# Designing a nanobody against an acyl carrier protein

The target is an acyl carrier protein from Actinomycetota, possibly a single domain of it. Such proteins ferry growing acyl chains between enzymes.

Target sequence: MQAPDLDGTVRHVVAAHLDLAPEVLTVDLALGDLGLDDDCAFELLVAVEEALDVRFPDDFFDGVTTYGELTTAVRVAVGG

Starting nanobody: EVQLVESGGGLVQAGGSLRLSCVASGIRVKGRIMAWYRQPPGNERDWVATILIRTTVDADSVKGRFTVSRDNAKNTLYLQMNSLEPEDTATYYCWDTRAKIWGQGTLVTVSS

Modelled complex:
Amino acid sequence: MQAPDLDGTVRHVVAAHLDLAPEVLTVDLALGDLGLDDDCAFELLVAVEEALDVRFPDDFFDGVTTYGELTTAVRVAVGG
Amino acid sequence: EVQLVESGGGLVQAGGSLRLSCVASGIRVKGRIMAWYRQPPGNERDWVATILIRTTVDADSVKGRFTVSRDNAKNTLYLQMNSLEPEDTATYYCWDTRAKIWGQGTLVTVSS
């Protein structure tokens, strides 16, 4: 999977899952501003895993506080 | 039962201003992620702006001209529209992302 496709895929999946316009997901957006509780965050993780056909560790969200940090964590997990 | 009722639309000349209201019932607007969309005549519904828990994000086409806010005491979401252009003519809809519900819309017509 190429990096531009990965970021675009993640943006689409996250926006669709949360019923947001994709443009809302700016790199410095605090994920806390989206009102995610633990169950919602887990469901979002599963949606991203399914879209990318990957599996992330249970502690994937540890230290992830912005949308940009989320996309970086996904890139690391997928591409190394 | 969640309901969103938009109002405040009307006819305004280019360069003018309007404030739209979206009165909510069945939910509290405080802390909810809500949005304004618009549907120009004969076109698809376009995103205008979203209010998050602490911030707002606006479409490029309205940035600097439109402001989203809420009044928790009145359980109302507002869209302040300034420097209106004929291209802003549309039916404006309020959207609640959690309940996945639209209002019935309010028509804004901007004449040149």

The site on the target comprises helical residues Leu18, Glu23, Val24, Gly32, Asp33 and Leu34, and loop residues Asp19, Leu20, Ala21, Thr26, Leu29 and Gly35. Numbering runs sequentially along each chain, without an antibody scheme. All structures and outcomes here are computed, not measured, and real binding may differ.

Each variant is built from, and compared with, the incumbent, the best design so far. Changes are always to the binder.

## T97R

The binder's Thr97, in CDR3, rests against target Asp19. Does T97R make the association less stable?

Prediction: No, it becomes more stable. Arg97 still meets Asp19 and adds hydrogen bonds to the backbone of target Leu18 and Leu34, probably thanks to its longer reach. This variant becomes the incumbent.

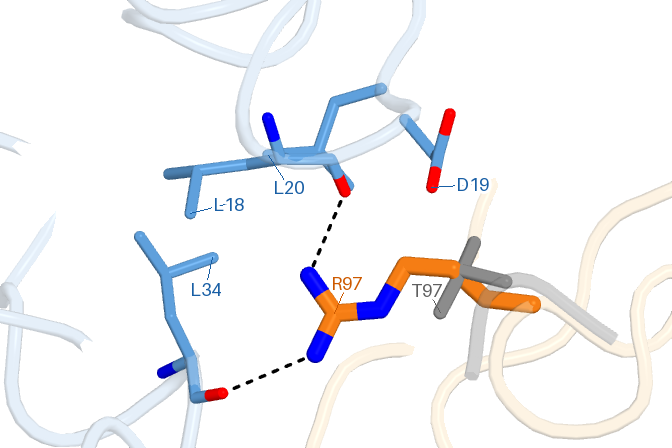
T97R near target Leu18, Asp19 and Leu34, with the old side chain gray, the new one orange and target residues blue. Here and below, any dashes link polar atoms that lie close in one sampled model; the text goes by what most predictions agree on, which may be fewer bonds.

## I33P/L52V/I53V

CDR1's Ile33 touches target Leu34. In CDR2, Leu52 contacts target Val24 and Asp33, while Ile53 lies against Asp33 and hydrogen-bonds to it through the backbone. Will I33P/L52V/I53V let the binder engage more strongly?

Prediction: No, far less strongly. No reliable binding arrangement emerges. Three smaller side chains may leave gaps, but their effects cannot be separated.

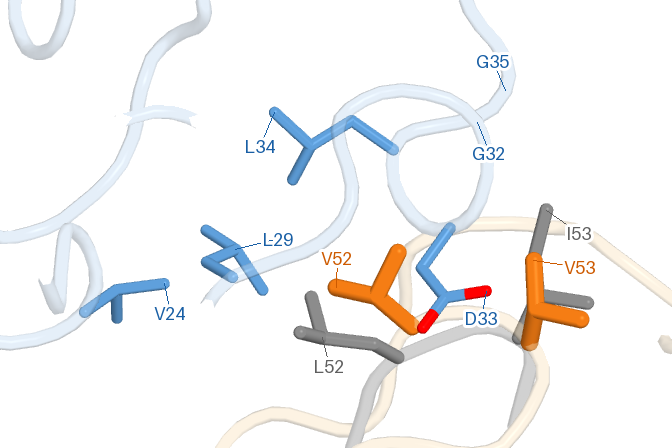
L52V and I53V near target Val24, Asp33 and Leu34.

## I33H/I53S/R97L

Binder Ile33 meets target Leu34, Ile53 holds target Asp33, and Arg97 bonds to the target backbone. Does I33H/I53S/R97L weaken or strengthen binding?

Prediction: It weakens binding greatly, leaving the binder's placement uncertain. Leucine cannot make arginine's hydrogen bonds, though replacing either isoleucine with a polar residue could also contribute.

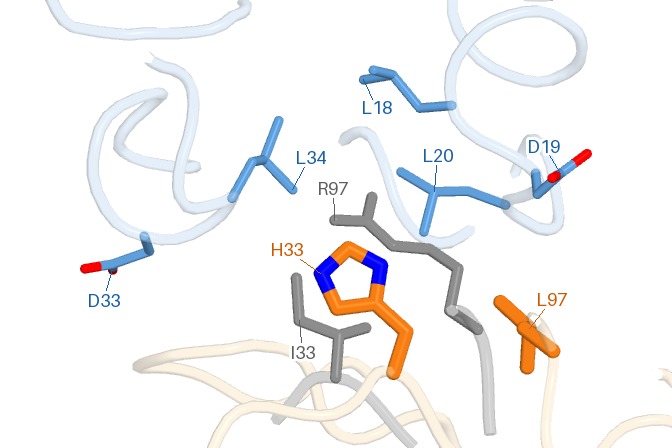
R97L and I33H near target Leu18, Asp19 and Leu34.

## L52I

Leu52 spans target Val24 and Asp33. Does the L52I variant gain or lose affinity?

Prediction: It loses a great deal, and no dependable complex forms. Isoleucine is the same size but branches nearer the backbone, so shape appears to matter beyond hydrophobicity.

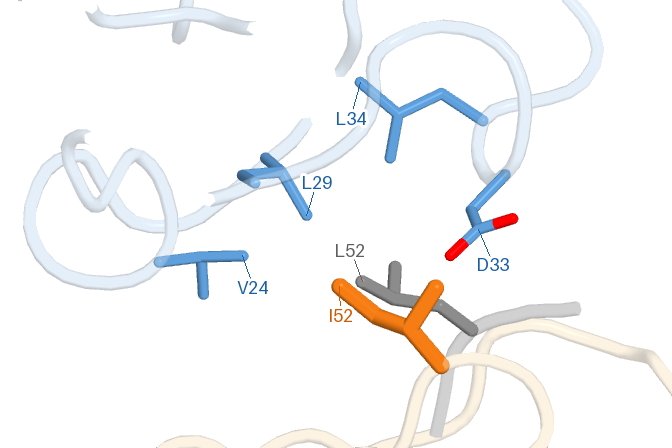
L52I near target Val24 and Asp33.

## I53Q/R54S/R97P

The backbones of Ile53 and Arg54 bond to target Asp33, while Arg97 reaches target Leu18 and Leu34. What is your call on I53Q/R54S/R97P: keep, cut or indifferent?

Prediction: Cut; binding worsens. Gln53 retains the backbone-to-backbone bond and Ser54 adds a side-chain bond to Asp33. However, Gln53 lacks isoleucine's other bond, binder Thr55 loses its bonds to Asp33, and Pro97 merely touches Asp19. The losses likely outweigh the gain.

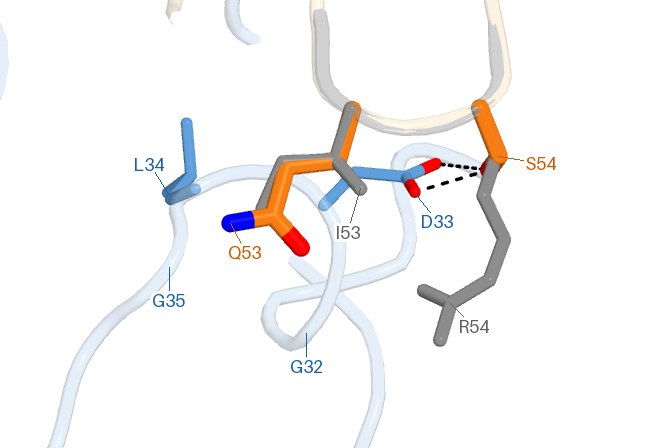
I53Q and R54S near target Gly32, Asp33 and Leu34.

## T55Y

CDR2's Thr55 sits against target Asp33, bonding through both backbone and hydroxyl. Does T55Y make the association less stable?

Prediction: Yes, far less stable, with no credible placement. Tyrosine's ring probably crowds the site and carries its hydroxyl too far out.

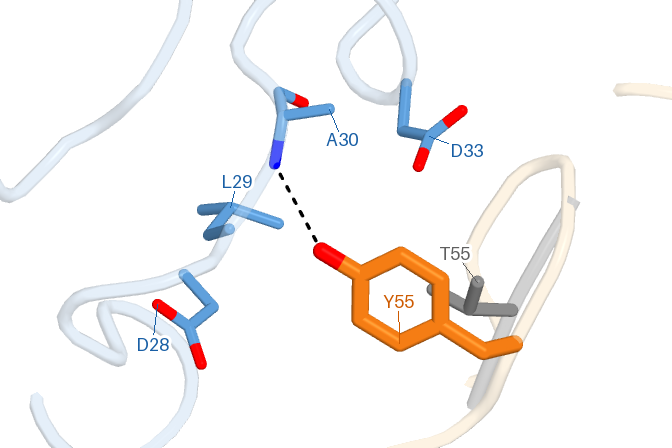
T55Y near target Leu29 and Asp33.

## I53N

Ile53 combines packing with backbone hydrogen bonds at target Asp33. Will I53N let the binder engage more strongly?

Prediction: No, much less strongly. Asn53 only grazes Asp33, binder residues 54 and 55 lose their backbone bonds to it, and Leu52 leaves target Val24. Isoleucine's side chain seems to help position the whole loop.

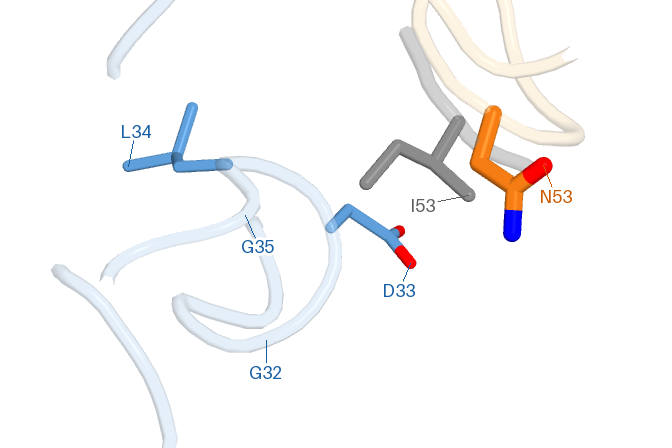
I53N near target Gly32, Asp33 and Leu34.

## L52V/I53L/R54L

Leu52, Ile53 and Arg54 all contact target Asp33, and Leu52 also meets target Val24. Does L52V/I53L/R54L weaken or strengthen binding?

Prediction: It weakens binding sharply, and the interface cannot be trusted. Valine branches early, like the isoleucine tried at 52, which makes it one suspect among three.

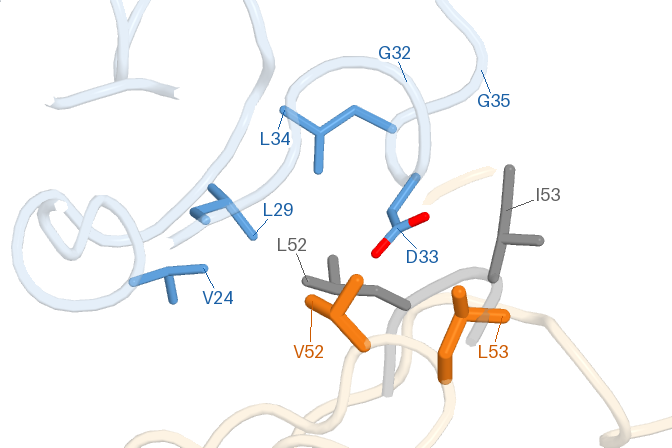
L52V and I53L near target Val24, Asp33 and Leu34.

## L52V/I53V/R97K

Leu52 and Ile53 press on target Asp33, and Arg97 bonds to the backbone of target Leu18 and Leu34. Does the L52V/I53V/R97K variant gain or lose affinity?

Prediction: It loses heavily, with no convincing arrangement. Lysine keeps the charge but lacks arginine's forked tip. The two valines also appeared in an earlier losing variant, so lysine's share is unknown.

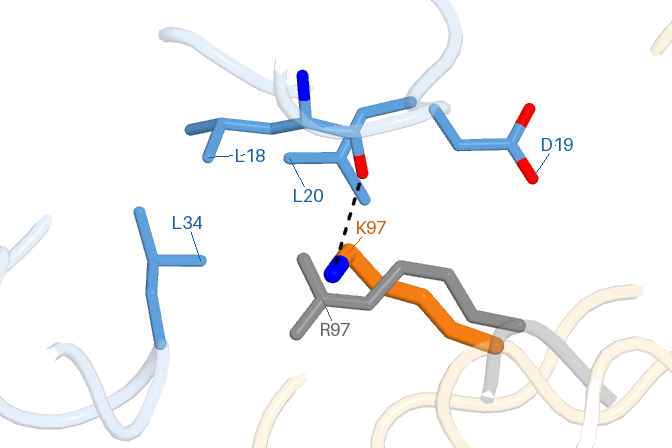
R97K near target Leu18, Asp19 and Leu34.

## V29I

CDR1's Val29 makes no lasting target contact. Is V29I one to keep, cut or shrug at?

Prediction: Indifferent; binding is flat. Ile29 also stays clear of the target, and the incumbent stands.

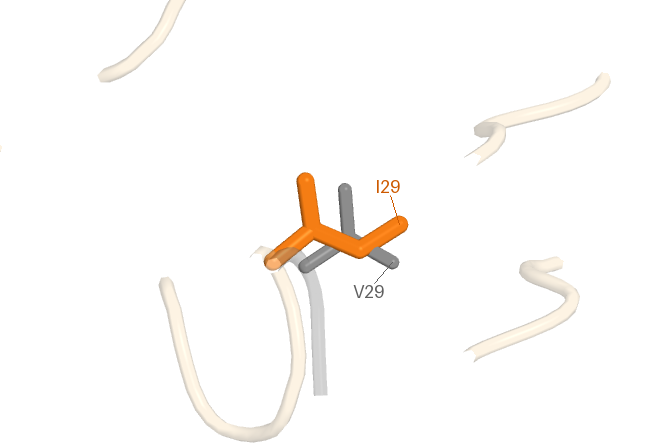
V29I, with no target residue near enough to draw.

## I53P/T56P/R97N

Ile53 bonds to target Asp33, CDR2's Thr56 has no regular contact, and Arg97 bonds to the target backbone. Does I53P/T56P/R97N make the association less stable?

Prediction: Yes, much less stable, and the binder finds no clear seat. Prolines lack a backbone NH and may distort CDR2, while asparagine lacks arginine's reach. Any of these could be responsible.

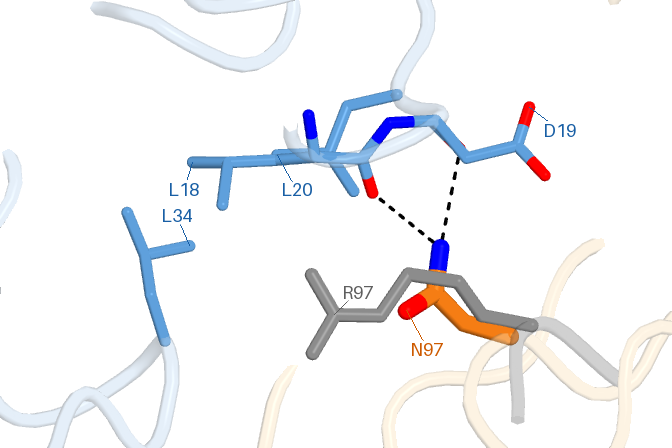
R97N near target Leu18, Asp19 and Leu34.

## V29I/K30S/R54Y

CDR1's Val29 and Lys30 have no lasting target contacts, while Arg54 bonds to target Asp33 through its backbone. Will V29I/K30S/R54Y let the binder engage more strongly?

Prediction: Yes, more strongly. Tyr54 keeps that bond and adds packing against Asp33, although Arg97 loses its bond to target Leu34. Ile29 and Ser30 remain out of contact. The ring is a plausible cause, but R54Y is never tested alone. All three changes enter the incumbent.

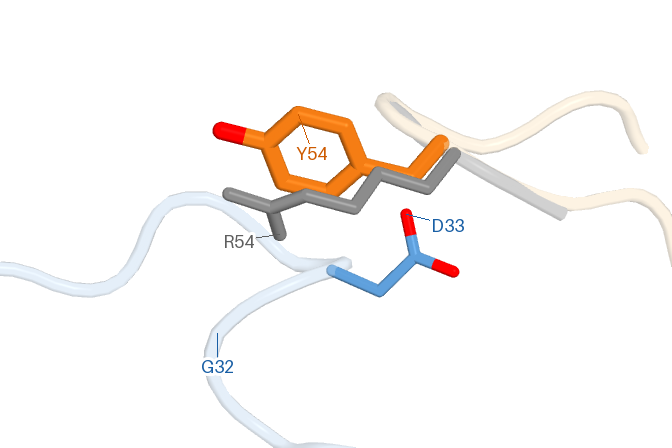
R54Y near target Gly32 and Asp33.

## T50Y/Y54S/W95F

CDR2's Thr50 touches target Val24, Tyr54 leans on and bonds to target Asp33, and CDR3's Trp95 brushes target Asp19. Does T50Y/Y54S/W95F weaken or strengthen binding?

Prediction: It weakens binding severely, giving no trustworthy complex. Tyrosine may be too bulky beside Val24, though the smaller residues at 54 and 95 could also matter.

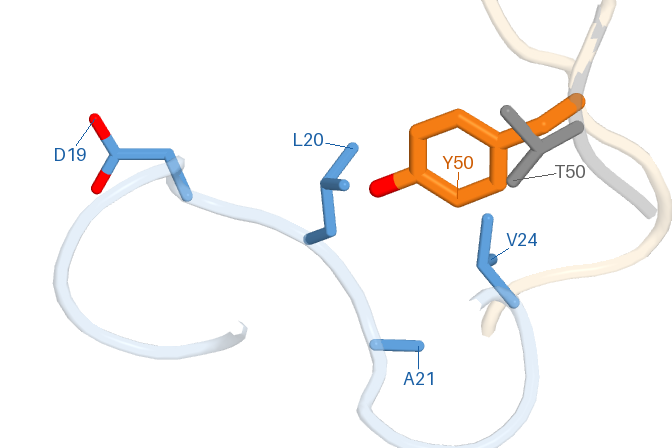
T50Y near target Asp19, Ala21 and Val24.

## R98E

CDR3's Arg98 has no persistent target contact. Does the R98E variant gain or lose affinity?

Prediction: It gains affinity. Glu98 makes no steady contact either, but neighboring Arg97 recovers its bond to the backbone of target Leu34. The effect seems indirect, perhaps because removing an adjacent positive charge helps Arg97 settle. R98E joins the incumbent.

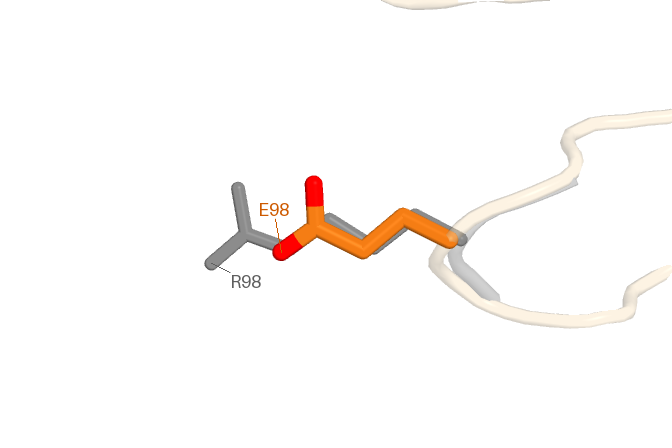
R98E, with no target residue near enough to draw.

## I53D

Ile53 still packs against target Asp33 and bonds to it through the backbone. Would you keep I53D, cut it or call it indifferent?

Prediction: Cut; binding worsens greatly. Asp53 loses steady contact, Tyr54 and Thr55 lose their backbone bonds to Asp33, and Leu52 leaves target Val24. Charge repulsion may contribute, but neutral asparagine did similar damage, which points to the loss of isoleucine's bulk and shape.

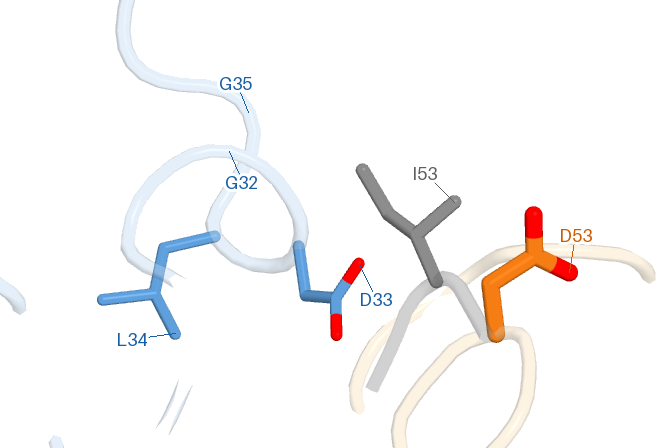
I53D near target Gly32, Asp33 and Leu34.

## T55S/D58Y/A99R

Thr55 packs against and bonds to target Asp33, whereas CDR2's Asp58 and CDR3's Ala99 have no regular contacts. Does T55S/D58Y/A99R make the association less stable?

Prediction: No, stability is about the same. Ser55 gives up the packing but preserves both hydrogen bonds, suggesting that a small hydroxyl side chain suffices. Tyr58 and Arg99 stay out of contact, and the incumbent remains.

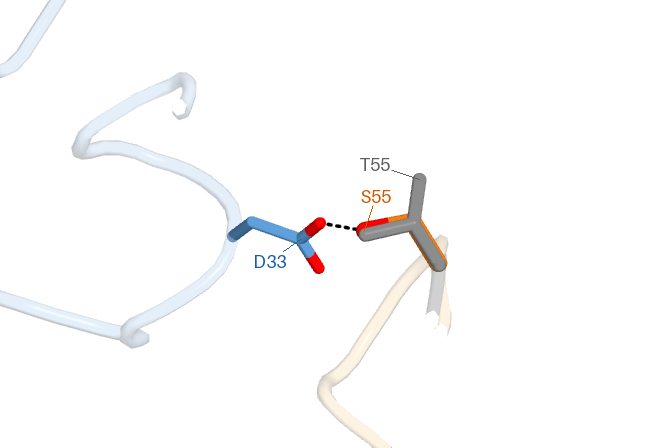
T55S beside target Asp33.

## D58Y

The binder's Asp58 has no lasting target contact. Will D58Y alone let the binder engage more strongly?

Prediction: No, about as strongly. Tyr58 finds no partner. Leu52 gains contact with target Leu34 while Thr55 stops packing on target Asp33, shifts that may cancel. The incumbent stays.

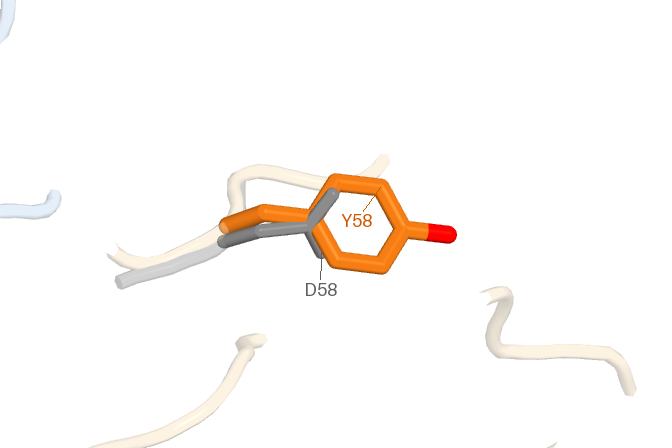
D58Y, with no target residue near enough to draw.

## The resulting design

The overall best carries V29I/K30S/R54Y/T97R/R98E. It is predicted to bind far better than the starting nanobody, with moderate confidence in the modelled interface.

Final sequence: EVQLVESGGGLVQAGGSLRLSCVASGIRISGRIMAWYRQPPGNERDWVATILIYTTVDADSVKGRFTVSRDNAKNTLYLQMNSLEPEDTATYYCWDREAKIWGQGTLVTVSS

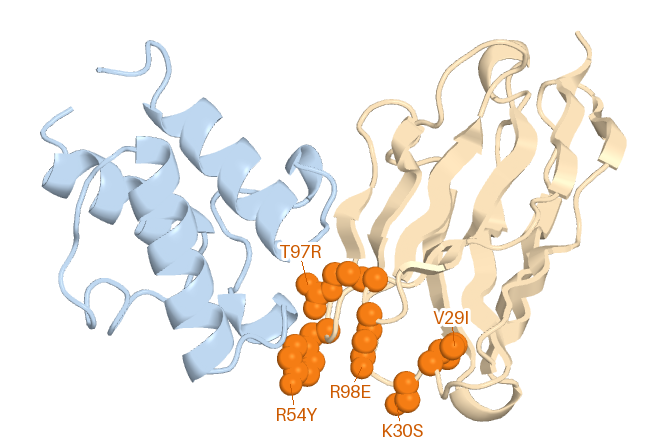
The final complex, with the target pale blue, the binder pale orange and side chains that differ from the start as orange spheres.

## What this target wants

The predictions favor a CDR2 loop that cradles target Asp33 with backbone hydrogen bonds from binder positions 53 to 55. They favor leucine at 52, isoleucine at 53 and a small hydroxyl side chain at 55. Tyrosine at 54 adds packing, though its individual benefit is unproven.

Around target Asp19, they favor arginine at binder position 97, reaching the backbone of target Leu18 and Leu34, with glutamate beside it at 98. Binder Lys100 forms a salt bridge with Asp19, and Trp95 packs against it.

The remaining modelled contacts are mainly nonpolar packing. Binder Trp47, in the framework, covers target Ala21, Glu23 and Val24. Binder Thr50 and Val57 also meet Val24, and binder Ile33 meets target Leu34.

The predictions argue against early branching at 52, short polar or acidic residues at 53 and a bulky ring at 55. Even a conservative swap in this stretch can undo the modelled complex, whereas the single changes tried at 29 and 58 make little difference.